The starting design was a nanobody lying across the strands of an Hfq-related domain-containing protein from an unclassified Synechococcus.

Target sequence: MGLLTYRFSLADRAVVTDFNTGIPSVRRLQKVIKDRETLEVKLNTGDVFVGQLRWQDPDCLCLADAEGRESLLWRSAIAFIKVRPQS

Starting nanobody: EVQLVESGGGLVQPGRSLTLSCAASGFTLSDYANGWYRQAPGKQRELVALISGGYTYYADSVKGRFTISRDNAKNSIYLQMNSLRPEDTALYYCAKGNTKTMNEYPERYAYWGQGTQVTVSS

Computed backbone of the complex, before any changes:
Amino acid sequence: MGLLTYRFSLADRAVVTDFNTGIPSVRRLQKVIKDRETLEVKLNTGDVFVGQLRWQDPDCLCLADAEGRESLLWRSAIAFIKVRPQS
Amino acid sequence: EVQLVESGGGLVQPGRSLTLSCAASGFTLSDYANGWYRQAPGKQRELVALISGGYTYYADSVKGRFTISRDNAKNSIYLQMNSLRPEDTALYYCAKGNTKTMNEYPERYAYWGQGTQVTVSS
């Protein structure tokens, strides 16, 4: 019986294998999640979302409003983020 | 039919306070984003404050001085204006959004009141 060794090739590469948590913006948002800080997020459309950041991935931020409704915001649509002072 | 009626404007001295009211009818306030905008002579209509889903959003020029609030039982929104300055002089409008999503741009809103004048001068 032969052993089948795992082989890794370029054709098998997963599309979403990398999330660089060393980037300062990602680290700051990790702290926002941990500390349950409230964010103001301005989109390029002028839309404004205010809520707590639940999680993040390479492409998205998930914000929850005061009623617990979640919105997925694509990073590419965001103009800027402000972190509100904790009361 | 949708109606928004502003009241509470007037002439006040710098440093004083005013409370504006907006009575809404024909829709339930809590289903939408609502807010206050203002227009000074010769200027474009600009954001003052927005409210939706228990959260508020303010223009930088009024943060710490103005407070928006909502009374769902009275279907009304309010703007408490403290530490008023001459540059706050404007016609103040109440606006209704089309969704719960807040947007800072006045051209994204189709429903407005007639406005209430606030004049701040010595």

Numbering is sequential along each chain and follows no antibody scheme. The binder's CDR2 rested two tyrosines around target V48 and V50, while CDR3 paired backbone to backbone with target G46 and V48. Nothing was measured at the bench: all structures and effects on binding were computed. Each round mutated the reference, meaning the best design so far.

## Round 1: T56D/Y57R/K100E

Binder T56 hydrogen-bonded through its backbone to target R84, Y57 lay against target E40 and V48, and K100 salt-bridged target E67. With T56D/Y57R/K100E engineered in, the target was predicted to find the binder a far looser partner. No reliable pose emerged, though reversing the charge beside target E67 may have caused repulsion.

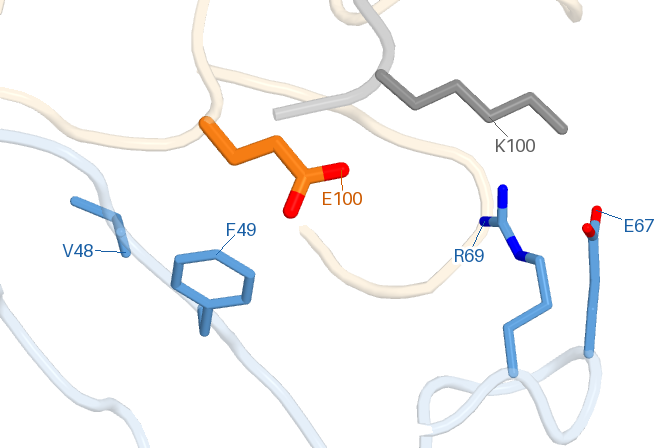
K100E overlaid on the earlier pose, with the old side chain gray, the new one orange, and target V48, F49, E67 and R69 blue. These views use one predicted model apiece and draw its polar contacts as dashes; the text counts only contacts that most of the models share.

## Round 2: Y55H/M102L/E104V

Binder Y55 covered target T38, V50, G51, D65 and A66. Binder M102 and E104 made the backbone pairing, and E104 also salt-bridged target K42. For Y55H/M102L/E104V, expected binding was weaker than the reference's. Its placement was uncertain, but a smaller ring and a missing charge were plausible costs.

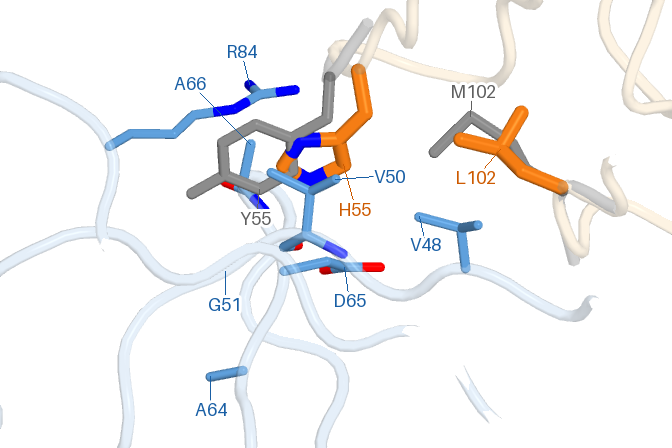
Y55H/M102L near target V48, V50, D65 and A66.

## Round 3: Y57V/N103Y/E104D

Binder N103 hydrogen-bonded to target D47 and the T45 backbone, while Y57 and E104 met target E40 and K42, respectively. Carrying Y57V/N103Y/E104D, the binder formed a much weaker modelled interaction. Without a dependable pose, the cause remained open.

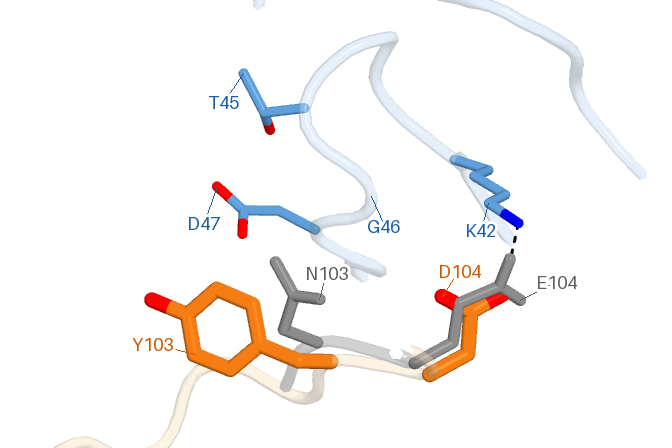
N103Y/E104D beside target K42, T45, G46 and D47.

## Round 4: Y57F/N103Y

Binder Y57 rested on target E40 and V48, and N103 fitted against target G46 and D47. Introducing Y57F/N103Y was predicted to weaken binding greatly. The pose was unresolved. Since Y57F removed only a hydroxyl, the bulky ring at 103 seemed the likelier cause, although it was never tested alone.

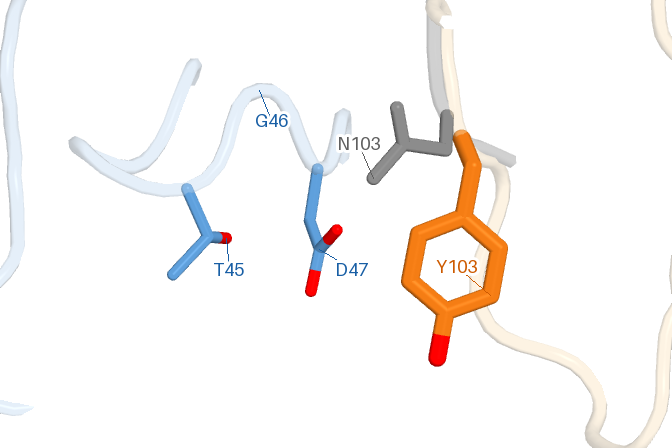
N103Y beside target T45, G46 and D47.

## Round 5: Y57I/T101N/E104S

Binder T101 touched target D47 and F49, Y57 covered target V48, and E104 paired with target K42. The computed binding call for Y57I/T101N/E104S was a loss. New contacts could not be assigned, but serine lacks the charge for a salt bridge, which may have contributed.

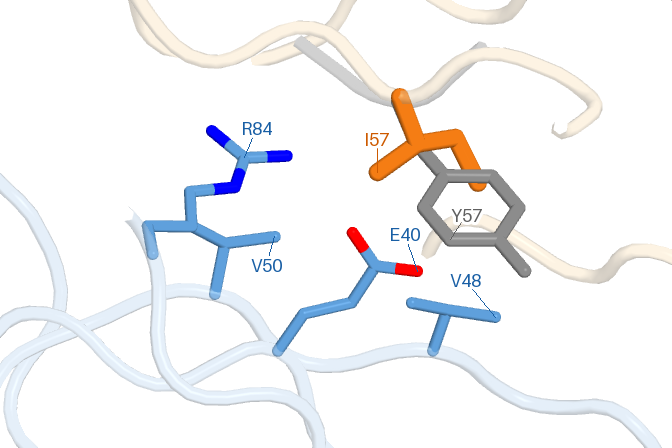
Y57I near target E40, V48, V50 and R84.

## Round 6: M102K/E104D/Y105L

Binder M102 and E104 held the backbone of target V48 and G46, and Y105 leaned on target T45 and G46. As modelled, M102K/E104D/Y105L was a large loss for binding. No trustworthy pose resulted; the clustered mutations perhaps disturbed CDR3's backbone pairing.

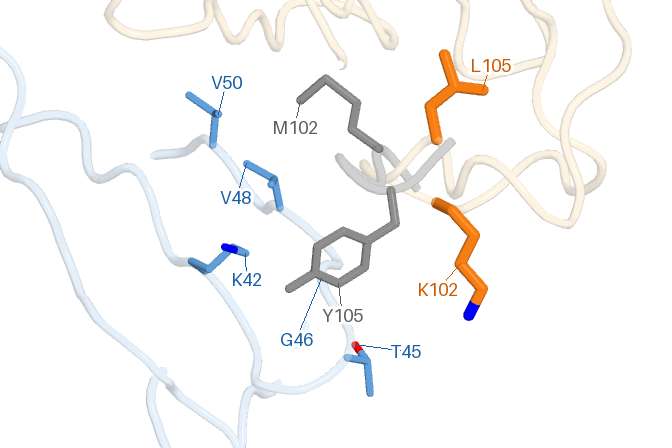
M102K/Y105L overlaid on the earlier pose, near target T45, G46 and V48.

## Round 7: G53Y/N103S/Y105F

Binder G53 grazed target A66 and E67, while N103 and Y105 both met target T45 and G46. With G53Y/N103S/Y105F built in, the binder was predicted to be a much looser partner. Its position was unclear, though a ring may have been hard to fit where glycine had been.

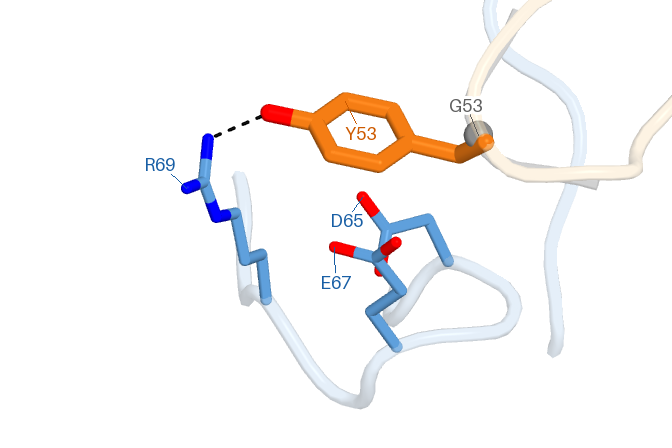
G53Y near target D65, E67 and R69.

## Round 8: Y57D/Y105M

Binder Y57 contacted target E40 and V48, and Y105 contacted target T45 and G46. For Y57D/Y105M, binding was expected to fall far below the reference's. Repulsion between binder D57 and target E40 was a possible reason, with no firm pose to support it. The starting design remained the reference.

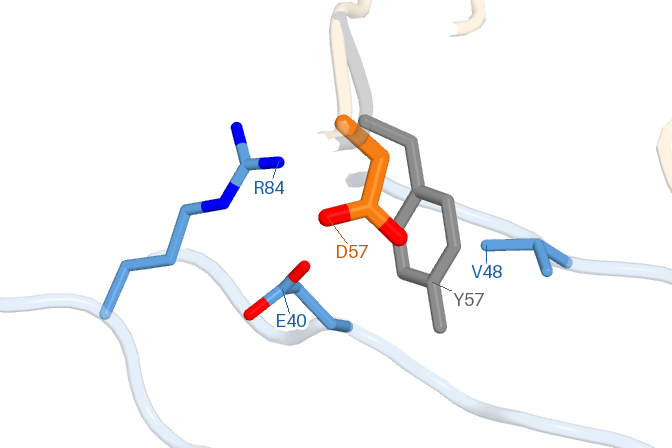
Y57D overlaid on the earlier pose, near target E40, V48 and R84.

## Round 9: T101I/R108A/A110P

Binder T101 sat on target D47 and F49, R108 hydrogen-bonded to the target's T45 backbone, and A110 had no lasting contact. Carrying T101I/R108A/A110P, the binder formed a predicted interaction that roughly matched the reference's. Isoleucine kept threonine's partners, while alanine lost the hydrogen bond. The effects may have been small or offsetting, and the mutations were not kept.

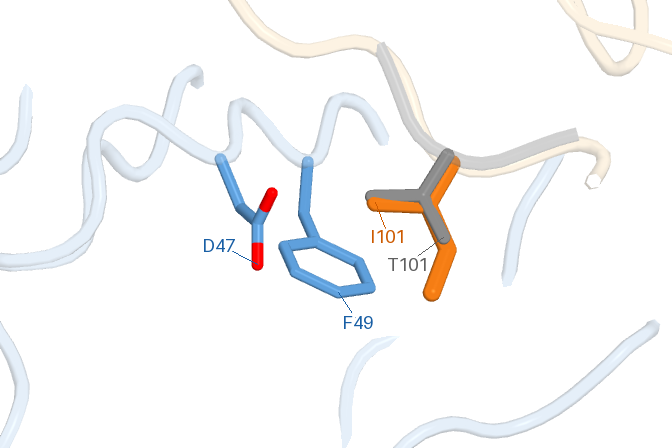
T101I against target D47 and F49.

## Round 10: S30R/K100R/Y105N

Binder S30, in CDR1, had no stable partner, K100 paired with target E67 near the positive R69, and Y105 lay on target T45 and G46. Introducing S30R/K100R/Y105N was predicted to improve binding. Binder R30 reached target E67, R100 salt-bridged both target D65 and E67, and N105 made no lasting contact. Arginine's reach and broad charged tip probably suited this acidic patch. The variant became the reference.

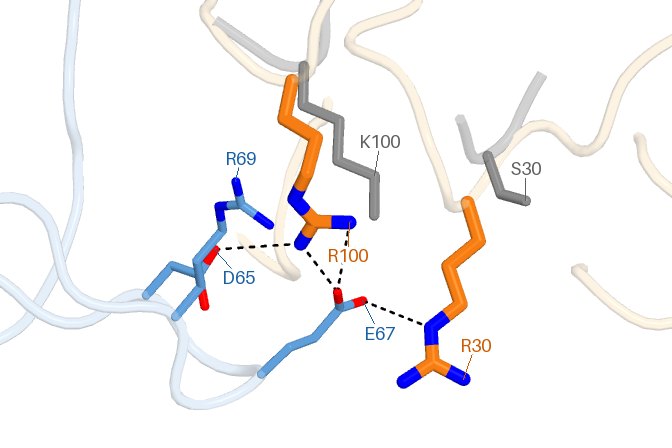
S30R/K100R near target D65, E67 and R69.

## Round 11: Y55W/N103S

Binder Y55 covered the patch around target V50, and N103 now hydrogen-bonded to target D47 and the G46 backbone. The computed call for Y55W/N103S was a large loss. Yet tryptophan kept the patch and added a hydrogen bond to the target's V50 backbone, and serine retained asparagine's bonds. Elsewhere, some contacts formed, but binder G53, R70 and R108 lost their bonds to target A66, E67 and T45, suggesting an unfavorable shift in seating.

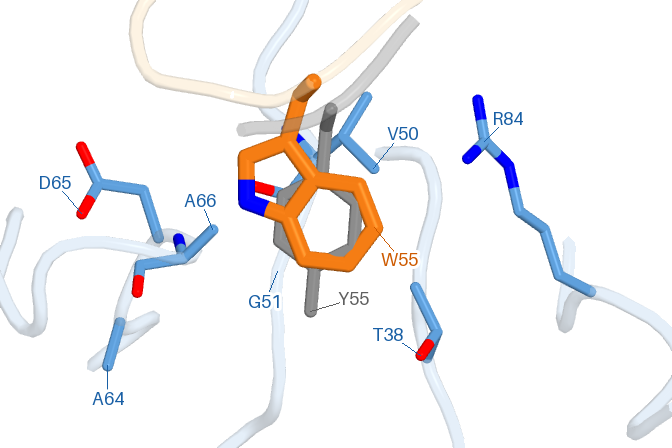
Y55W among target T38, V50, G51, D65 and A66.

## Round 12: T101I/N105D

Binder T101 rested against target D47 and F49, while N105 had no regular partner. By the prediction, T101I/N105D was a gain for binding, and it became the reference. Binder I101 kept the same neighbors, D105 stayed free, and M102 now pressed against target V48. Better hydrophobic packing was plausible, but T101I had brought no net gain with other mutations in round 9, so the credit could not be divided.

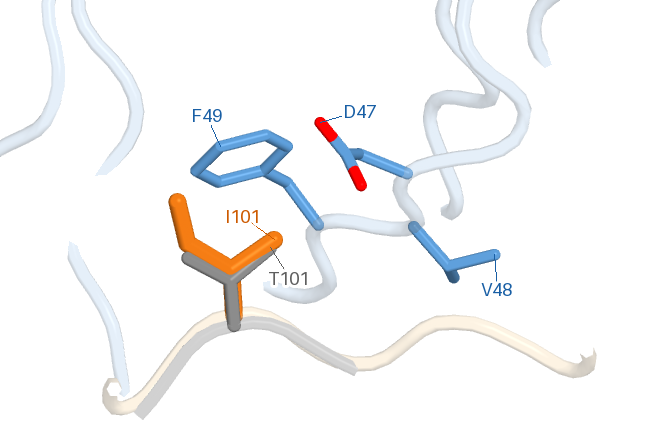
T101I beside target D47, V48 and F49.

## Round 13: G53N/G54F

Binder G53 shared a backbone hydrogen bond with target A66, and G54 brushed target A66 and E67. With G53N/G54F in place, the target was expected to find the binder a far looser partner. Binder N53 bonded to target D65 instead, F54 only skimmed target E67, and binder R30 and R70 lost their hold on that glutamate. The added side chains may have displaced the loop.

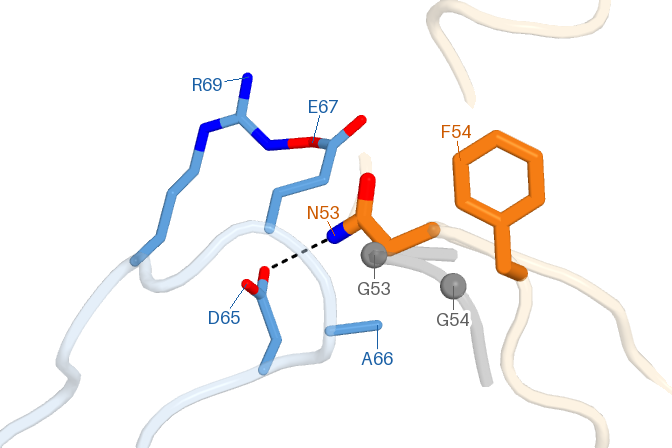
G53N/G54F near target D65, A66, E67 and R69.

## Round 14: D31S/G53N/I101V

Binder D31 lightly touched target R69, G53 bonded to target A66, and I101 lay on target D47 and F49. For D31S/G53N/I101V, expected binding was much weaker than the reference's. Binder S31 lost contact, V101 kept its partners, and N53 engaged target D65 while preserving the backbone bond. Binder R30 and R70 again released target E67, pointing to G53N as the likely shared cause.

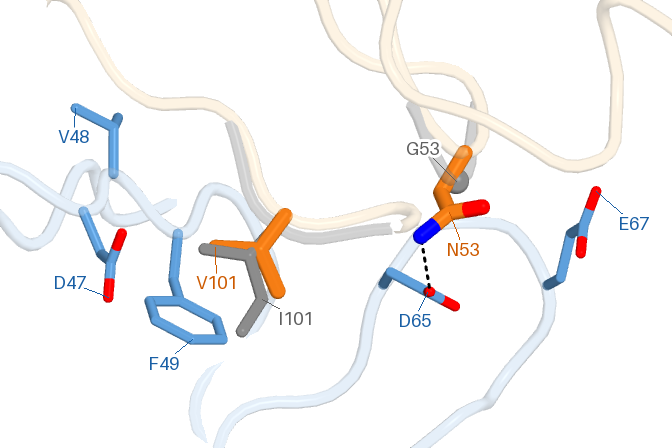
G53N/I101V with target D47, F49, D65 and E67.

## Round 15: N34T/T56G

Binder N34 had no persistent target contact, and T56 bonded through its backbone to target R84. Carrying N34T/T56G, the binder formed a stronger modelled interaction and became the reference. Binder T34 remained out of contact, G56 kept the bond, and R30 gained a backbone hydrogen bond to target R69. The mutated residues' own contacts did not explain the gain; the loops may have settled differently.

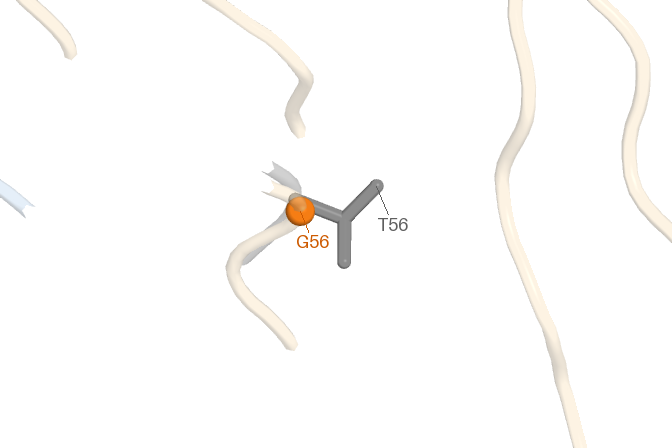
T56G, with no target residue near enough to draw.

## Round 16: G56T/R100G

Binder G56 held the backbone bond to target R84, and R100 now lay against target R69 despite their like charges. Introducing G56T/R100G was predicted to weaken binding. Binder T56 kept the bond, G100 lost contact, and M102 stopped packing against target V48. Either the lost packing or the restored threonine could have been responsible.

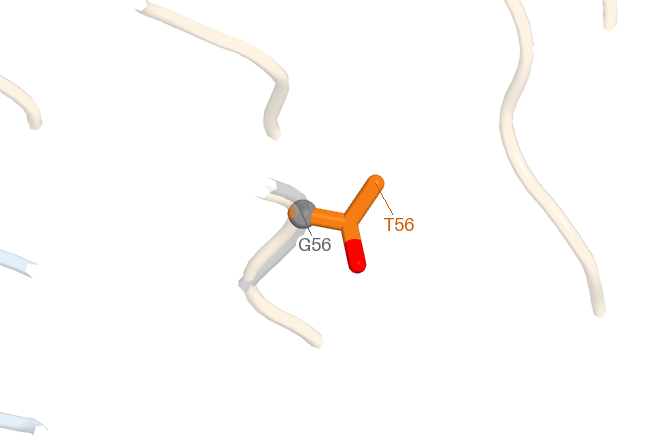
G56T, with no target residue in drawing range.

## Round 17: G53N/Y55K/R100E

Binder G53 bonded to target A66, Y55 spanned the patch around target V50, and R100 touched target R69. The computed call for G53N/Y55K/R100E was a large loss. Binder N53 switched to target D65, K55 reached only target V50 and A66, and E100 found no partner. Although salt bridges formed elsewhere, binder D31 and R70 lost theirs to target R69 and E67. Reduced coverage and a loosened grip on this region probably both mattered.

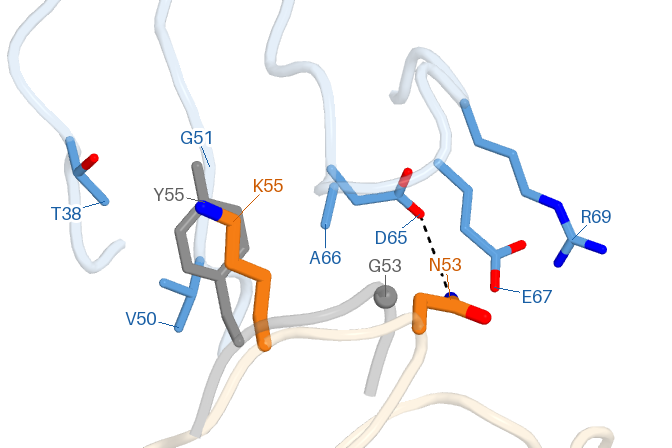
G53N/Y55K near target V50, D65, A66 and E67.

## The resulting design

The best design came from round 15. It carried S30R/N34T/T56G/K100R/T101I/Y105D and was predicted to bind far better than the start.

Final sequence: EVQLVESGGGLVQPGRSLTLSCAASGFTLRDYATGWYRQAPGKQRELVALISGGYGYYADSVKGRFTISRDNAKNSIYLQMNSLRPEDTALYYCAKGNTRIMNEDPERYAYWGQGTQVTVSS

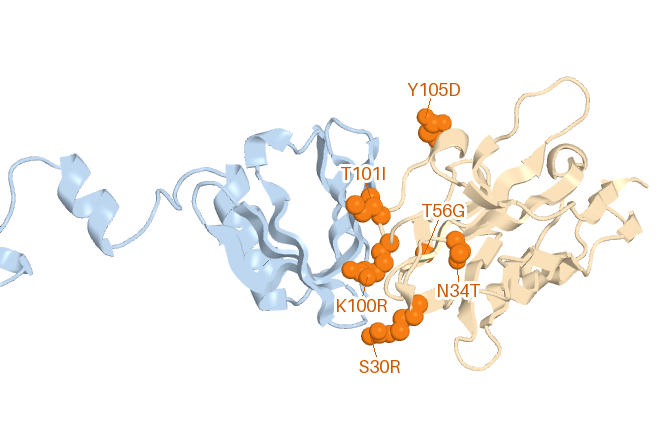
The final complex, with the target pale blue, the binder pale orange and side chains that differ from the start as orange spheres.

In CDR2, the predictions favored tyrosine at binder 55, over target V50 and A66, and at 57, over target E40 and V48. They also favored glycine at binder 53, 54 and 56. In CDR3, they favored hydrophobic I101 and M102 against target F49 and V48, a compact hydrogen-bonding N103 at target D47, and an acidic E104 reaching target K42. Around target E67 and R69, the preferred binder offered arginines at 30, 70 and 100, with D31 countering the target's positive charge.

Because mutations always came in groups, these preferences are inferences. Binder 105 could lose its ring, but the predictions argued against adding a side chain at 53, placing an acid at 100, or replacing Y55, Y57, N103 or E104.